# Reshaping a nanobody against a bacterial ferredoxin

The starting design was a nanobody (VHH) modelled against the ferredoxin subunit of 3-phenylpropionate/trans-cinnamate dioxygenase from Bacillaceae.

Target: MEGYTCIDKVESFEDGDMDNYKVNGYDILLSCVSGDFYAVEAICTHEYAELADGDLEDYFVTCPLHFACFDVRDGSVKDPPATKSLQTFEVRVEDNLIWISNSPKEVRT

Starting nanobody: QVQLQESGGGLVQAGGSLRLSCAASGRTDNIITKGWFRQAPGTEREFVAAIGPKTGQTYYADSVKGRFTISIDKAKNTVYLQMNSLKPEDTAVYYCAAIAKISERRSKMYWGQGTQVTVSS

Nothing here was measured; every structure and outcome was computed. Residues are numbered sequentially along each chain, not by an antibody scheme.

The nanobody's Phe37, Phe47, Ala50, Ala97, Ile99 and Met109 formed a hydrophobic cradle around target Phe67. Its CDR3 loop also reached across an acidic surface, where Lys101, Arg105 and Arg106 made salt bridges. Each candidate was built on the best design so far, and replacements were kept only if predicted binding improved.

## 1. p.Tyr59Gln, p.Arg106Ile and p.Ser107Ile

Binder Tyr59 in CDR2 rested on target His66. In CDR3, Arg106 paired with target Glu14 and Asp17, and Ser107 hydrogen-bonded to the target's Asp53 backbone. Considered together, these replacements worsened predicted binding sharply, leaving no reliable pose. Isoleucine's side chain cannot make those polar bonds, which may have contributed.

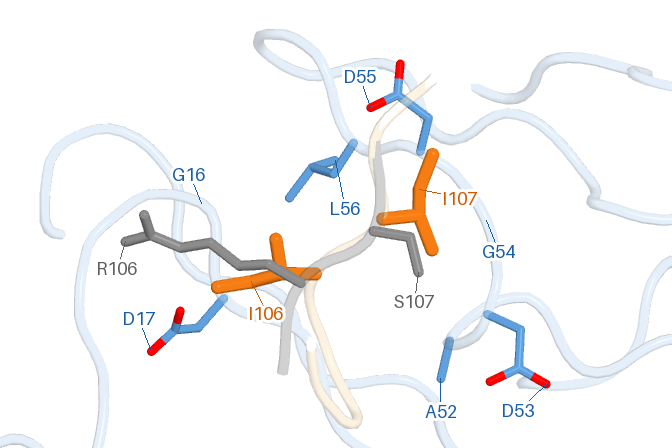
p.Ser107Ile and p.Arg106Ile are overlaid on the earlier pose, with old side chains gray, new ones orange and target residues, including Asp17 and Asp53, blue. Only one of the repeated predictions is pictured each time, with dashes for its possible hydrogen bonds; the discussion ignores those that don't recur across predictions.

## 2. p.Met109Trp

Met109 in CDR3 lay against target Asp55 and Phe67. In the tryptophan variant, predicted binding was weaker than in the starting design. No convincing pose emerged; a rigid double ring probably fitted poorly where flexible methionine had sat.

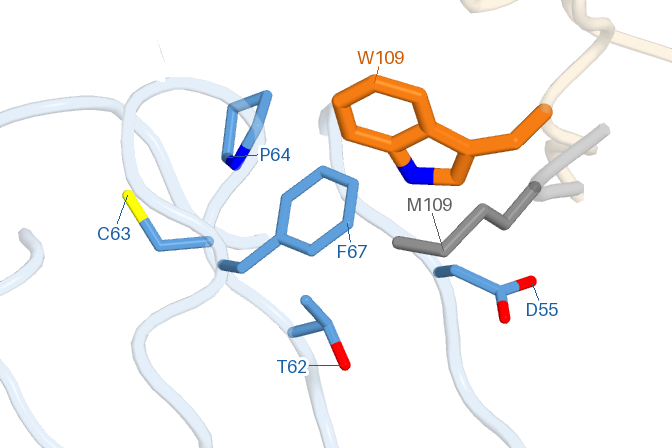
Binder p.Met109Trp is shown with target Asp55, Thr62 and Phe67.

## 3. p.Ile32Lys, p.Arg105Asp and p.Lys108Arg

Ile32 in CDR1 touched target Asp53, while binder Lys108 only grazed target Asp55. Binder Arg105 formed salt bridges with target Asp8 and Asp19 and lay against Phe13 and Met18. Basically, this combination pushed predicted binding downward. The pose was uncertain, but putting a negative charge at 105, among acidic residues, was a plausible cause.

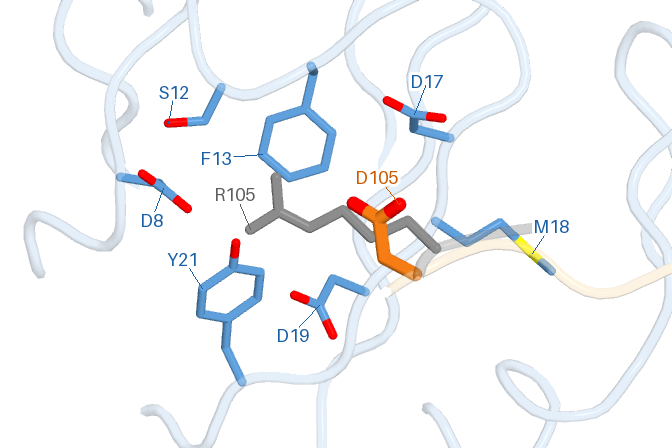
Binder p.Arg105Asp is shown with target Asp8, Phe13 and Asp19.

## 4. p.Tyr59His and p.Ser107Asn

Consider this pair, which replaced the binder's contacts with target His66 and the Asp53 backbone. It improved predicted binding, and both replacements were kept.

Binder His59 touched target Leu65 as well as His66, and binder Asn107 hydrogen-bonded to the target backbone at Ala52 and Gly54. Asparagine's longer amide may have suited that backbone, though neither replacement was tested alone. The gain came despite binder Lys101 losing its salt bridge to target Asp53.

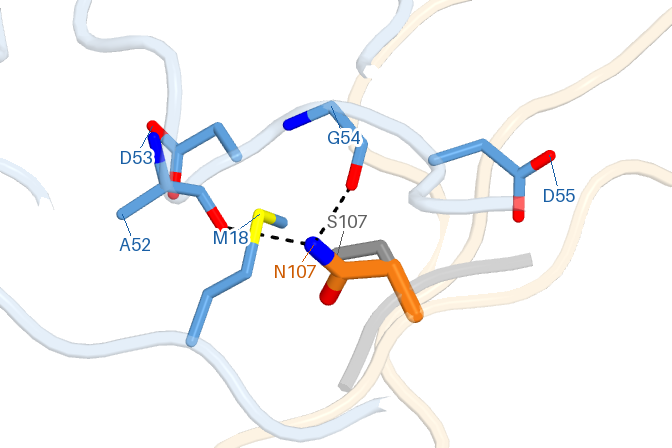
Binder p.Ser107Asn is shown with target Ala52, Asp53 and Gly54.

## 5. p.Gly52Leu

Gly52 in CDR2 had no lasting contact with the target. In the leucine variant, predicted binding was stronger than in the best design so far, and the replacement was carried forward. Leu52 settled against target Leu65, probably burying hydrophobic surface that glycine had left uncovered.

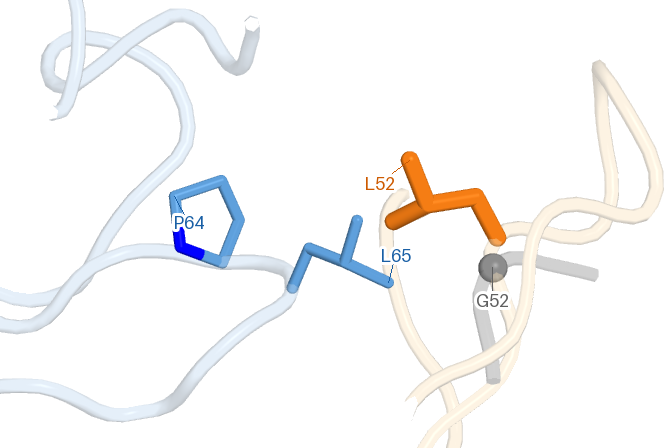
Binder p.Gly52Leu is shown with target Pro64 and Leu65.

## 6. p.Met109Trp

This replacement returned on the updated binder, where Met109 still touched target Asp55 and Phe67. It pushed predicted binding far downward, with no dependable pose. Losses on both backgrounds suggested a poor local fit for tryptophan.

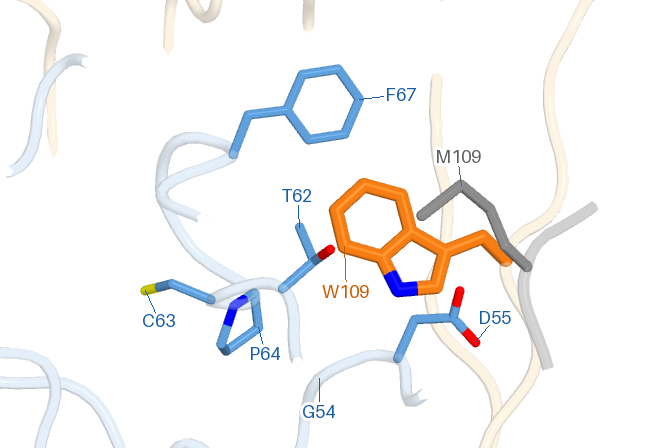
Binder p.Met109Trp is shown with target Asp55, Pro64 and Phe67.

## 7. p.Gln57Leu

Gln57 in CDR2 hydrogen-bonded to target Glu47 and leaned on Leu65. Leucine here tended to leave predicted binding alone and was not kept. It retained the contact with target Leu65 but lost the hydrogen bond, suggesting that this bond added little or that hydrophobic packing compensated.

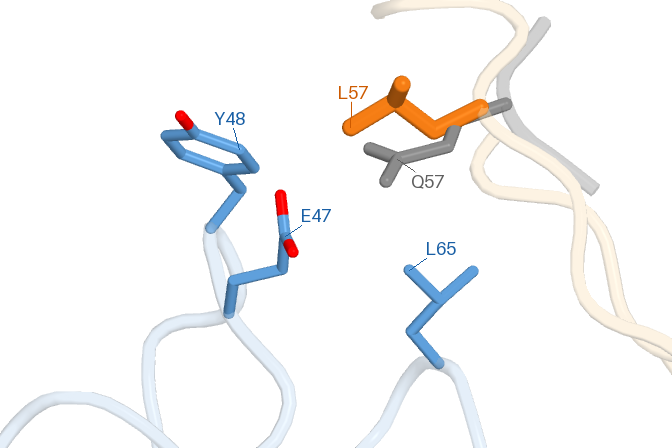
Binder p.Gln57Leu is shown with target Glu47, Tyr48 and Leu65.

## 8. p.Ile99Trp and p.Asn107Gln

In CDR3, Ile99 sat against target Gly54 and Phe67, while Asn107 bonded to the target backbone at Ala52 and Gly54. In this variant, predicted binding was far weaker than in the best design so far. The nanobody could not be placed reliably. Both side chains grew, so crowding near target Gly54 was a possible reason.

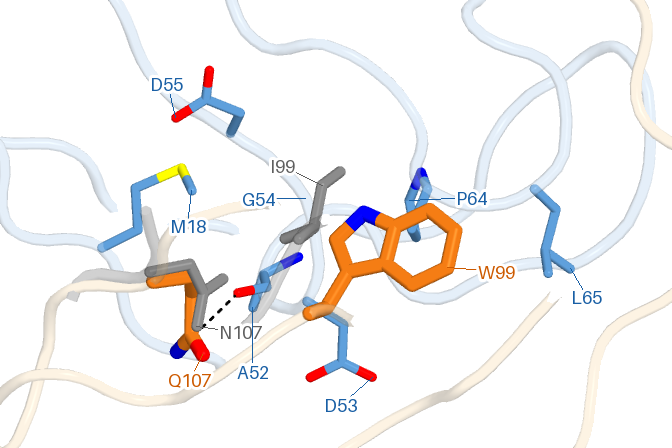
Binder p.Ile99Trp and p.Asn107Gln are shown with target Ala52, Gly54 and Pro64.

## 9. p.Ile99Lys and p.Met109Asn

Binder Ile99 and Met109 both lined the cradle for target Phe67. Basically, these replacements pushed predicted binding steeply downward. No trustworthy pose remained, perhaps because charged and polar groups made poor partners for the phenyl ring.

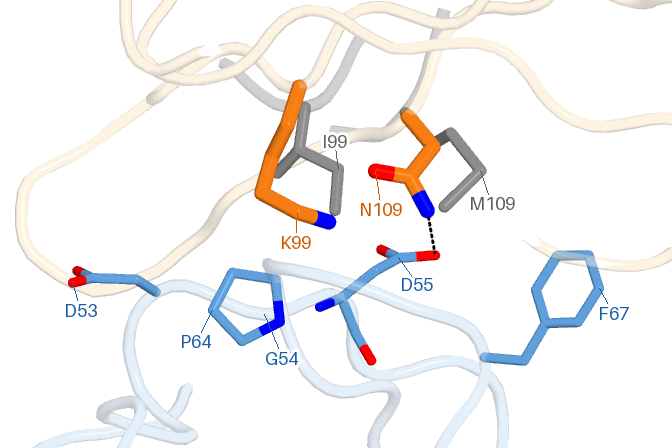
Binder p.Ile99Lys and p.Met109Asn are shown with target Gly54, Asp55 and Phe67.

## 10. p.Gln57Tyr, p.His59Tyr and p.Ile99Tyr

Binder Gln57 and His59 both touched target Leu65, and binder Ile99 met target Gly54 and Phe67. Considered as a set, the tyrosines greatly worsened predicted binding and left the pose unresolved. Since the starting binder had accommodated Tyr59, bulk at 99 or 57 seemed the likelier problem.

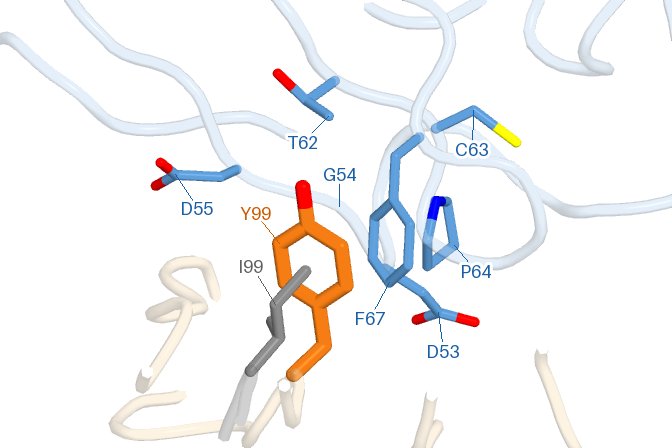
Binder p.Ile99Tyr is shown with target Gly54, Pro64 and Phe67.

## 11. p.Thr33Val, p.Arg105Tyr and p.Met109His

Thr33 in CDR1 hydrogen-bonded to the target's Pro64 backbone. Binder Arg105 bridged target Asp8 and Asp19, and binder Met109 touched target Phe67. In this variant, predicted binding was much weaker than in the best design so far, with no clear pose. The lost hydroxyl, the lost charge and a more polar cradle could each have mattered.

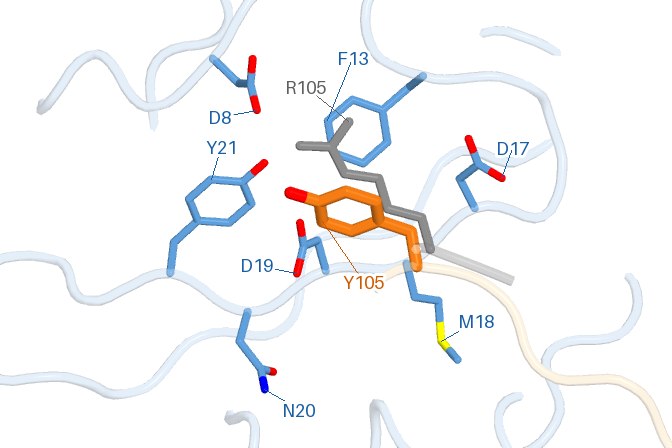
Binder p.Arg105Tyr is overlaid on the earlier pose with target Asp8, Asp19 and Tyr21.

## 12. p.Thr33Ser, p.Lys101Arg and p.Ser103Arg

Binder Thr33 touched target Phe67 besides bonding to Pro64, while Lys101 and Ser103 in CDR3 had no persistent target partners. Together, the replacements pushed predicted binding upward, and all were kept.

Binder Ser33 preserved the backbone bond and nestled against target Pro64, which binder Leu52 now also reached. Binder Arg101 formed a salt bridge with target Asp53, and binder Arg103 paired with target Glu14 and Asp17, although binder Arg105 lost a hydrogen bond to target Tyr21. Better charge pairing probably helped, but the individual effects were not separated.

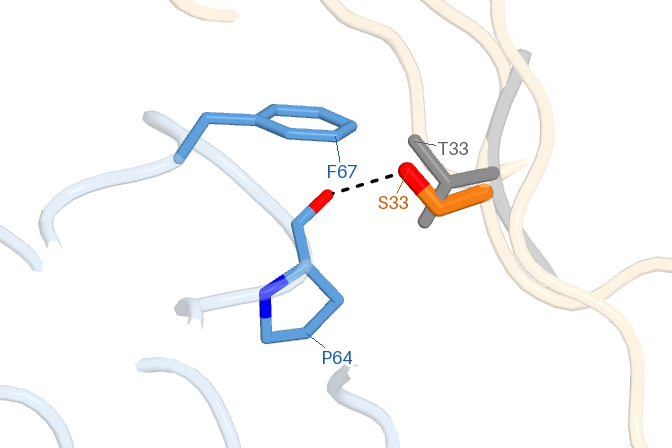
Binder p.Thr33Ser is shown with target Pro64 and Phe67.

## 13. p.Ser33Lys, p.Ala50Gly and p.Met109Arg

Binder Ser33 bonded to target Pro64, while binder Ala50 and Met109 touched target Phe67. Considered together, these replacements worsened predicted binding severely.

Binder Arg109 gained a salt bridge to target Asp55, but Lys33 lacked the backbone bond, Gly50 and Leu52 lost their target contacts, and binder Phe47 shifted from target Phe67 to Leu65. The disturbed packing apparently outweighed the new charge pair.

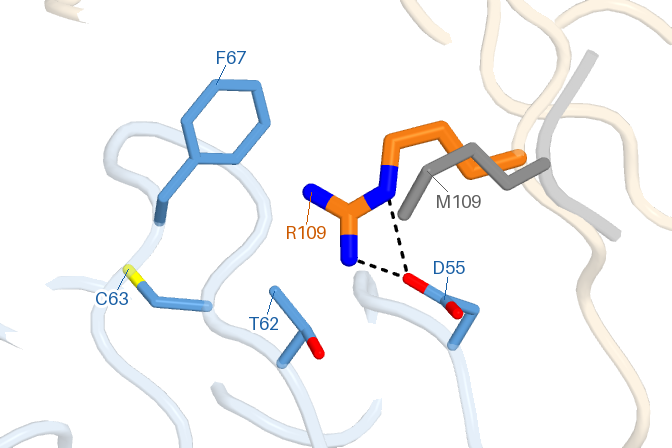
Binder p.Met109Arg is shown with target Asp55, Thr62 and Phe67.

## 14. p.Ser33Phe, p.Leu52Ile and p.Arg103Pro

Binder Ser33 and Leu52 met at target Pro64, and binder Arg103 paired with target Glu14 and Asp17. In this variant, predicted binding was far weaker than in the best design so far. Without a reliable pose, the possible causes included crowding by phenylalanine, lost salt bridges and proline's constraint on the loop.

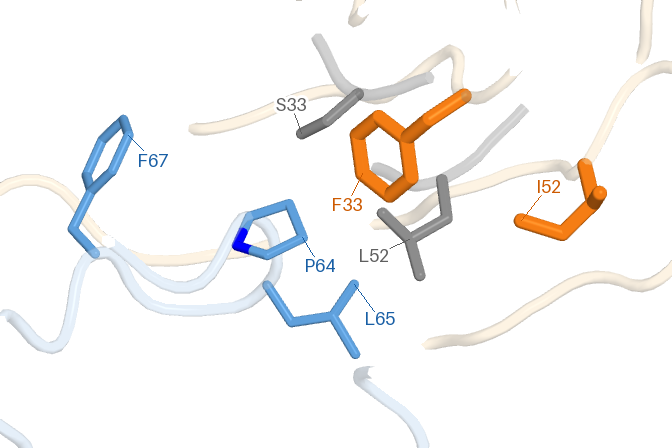
Binder p.Ser33Phe and p.Leu52Ile are shown with target Pro64, Leu65 and Phe67.

## 15. p.Asn30Gly

Asn30 in CDR1 made no consistent target contact. Basically, glycine moved predicted binding almost nowhere and was not adopted. It did not engage the target either, which likely explained the indifference.

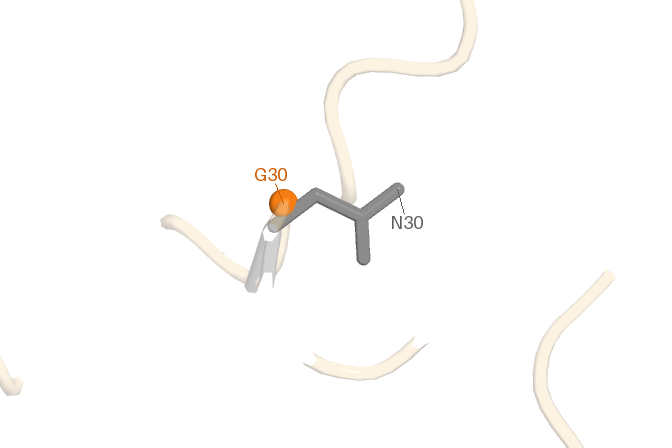
Binder p.Asn30Gly is shown with no target residue close enough to draw.

## 16. p.Asn30Gly and p.Gln57Leu

Binder Asn30 remained off the interface, while Gln57 now bonded to the target's Tyr48 backbone and touched Leu65. Considered as a pair, the replacements left predicted binding about the same, and neither was kept. Gly30 stayed clear and Leu57 retained only the contact with target Leu65, echoing their separate results.

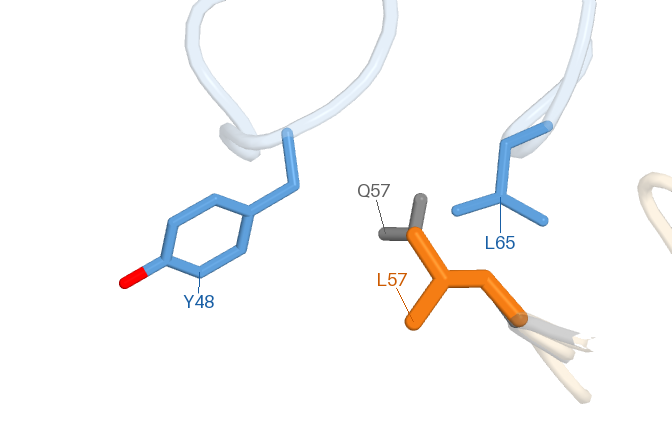
Binder p.Gln57Leu is shown with target Tyr48 and Leu65.

## What this target wants from a binder

The best design overall was candidate 12: QVQLQESGGGLVQAGGSLRLSCAASGRTDNIISKGWFRQAPGTEREFVAAILPKTGQTHYADSVKGRFTISIDKAKNTVYLQMNSLKPEDTAVYYCAAIARIRERRNKMYWGQGTQVTVSS

It carried p.Thr33Ser, p.Gly52Leu, p.Tyr59His, p.Lys101Arg, p.Ser103Arg and p.Ser107Asn. Its predicted binding was far better than the starting design's, and its interface was modelled with confidence.

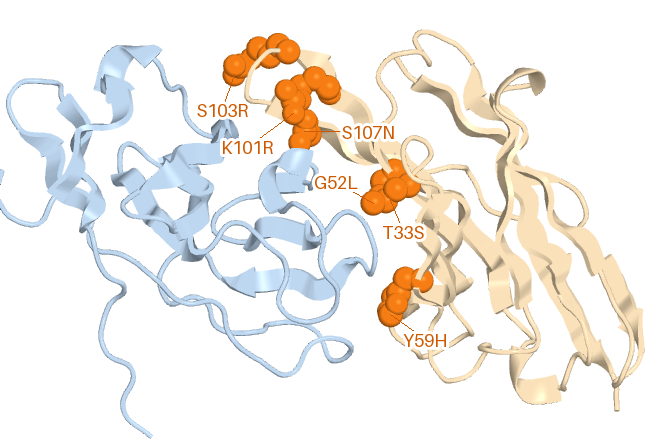
The final complex shows the target in pale blue and the binder in pale orange, with side chains that differ from the start as orange spheres.

The predictions favored a hydrophobic cradle for target Phe67, built from binder Phe37, Phe47, Ala50, Ile99 and Met109. Beside it, binder Leu52, the only gain traced to a single replacement, covered target Pro64 and Leu65, and binder His59 met target Leu65 and His66. They also favored binder arginines at 101, 103 and 105 facing the acidic surface, and compact polar side chains at 33 and 107 that, like Arg106, hydrogen-bonded to the target backbone. Binder positions 30 and 57 tolerated the replacements tried.

The clearest thing to avoid was tryptophan at binder position 109. With less certainty, because these changes came in combinations, the predictions also disfavored aromatic or charged residues at 99, polar ones at 109, large ones at 33, and removing the arginines at 103, 105 or 106.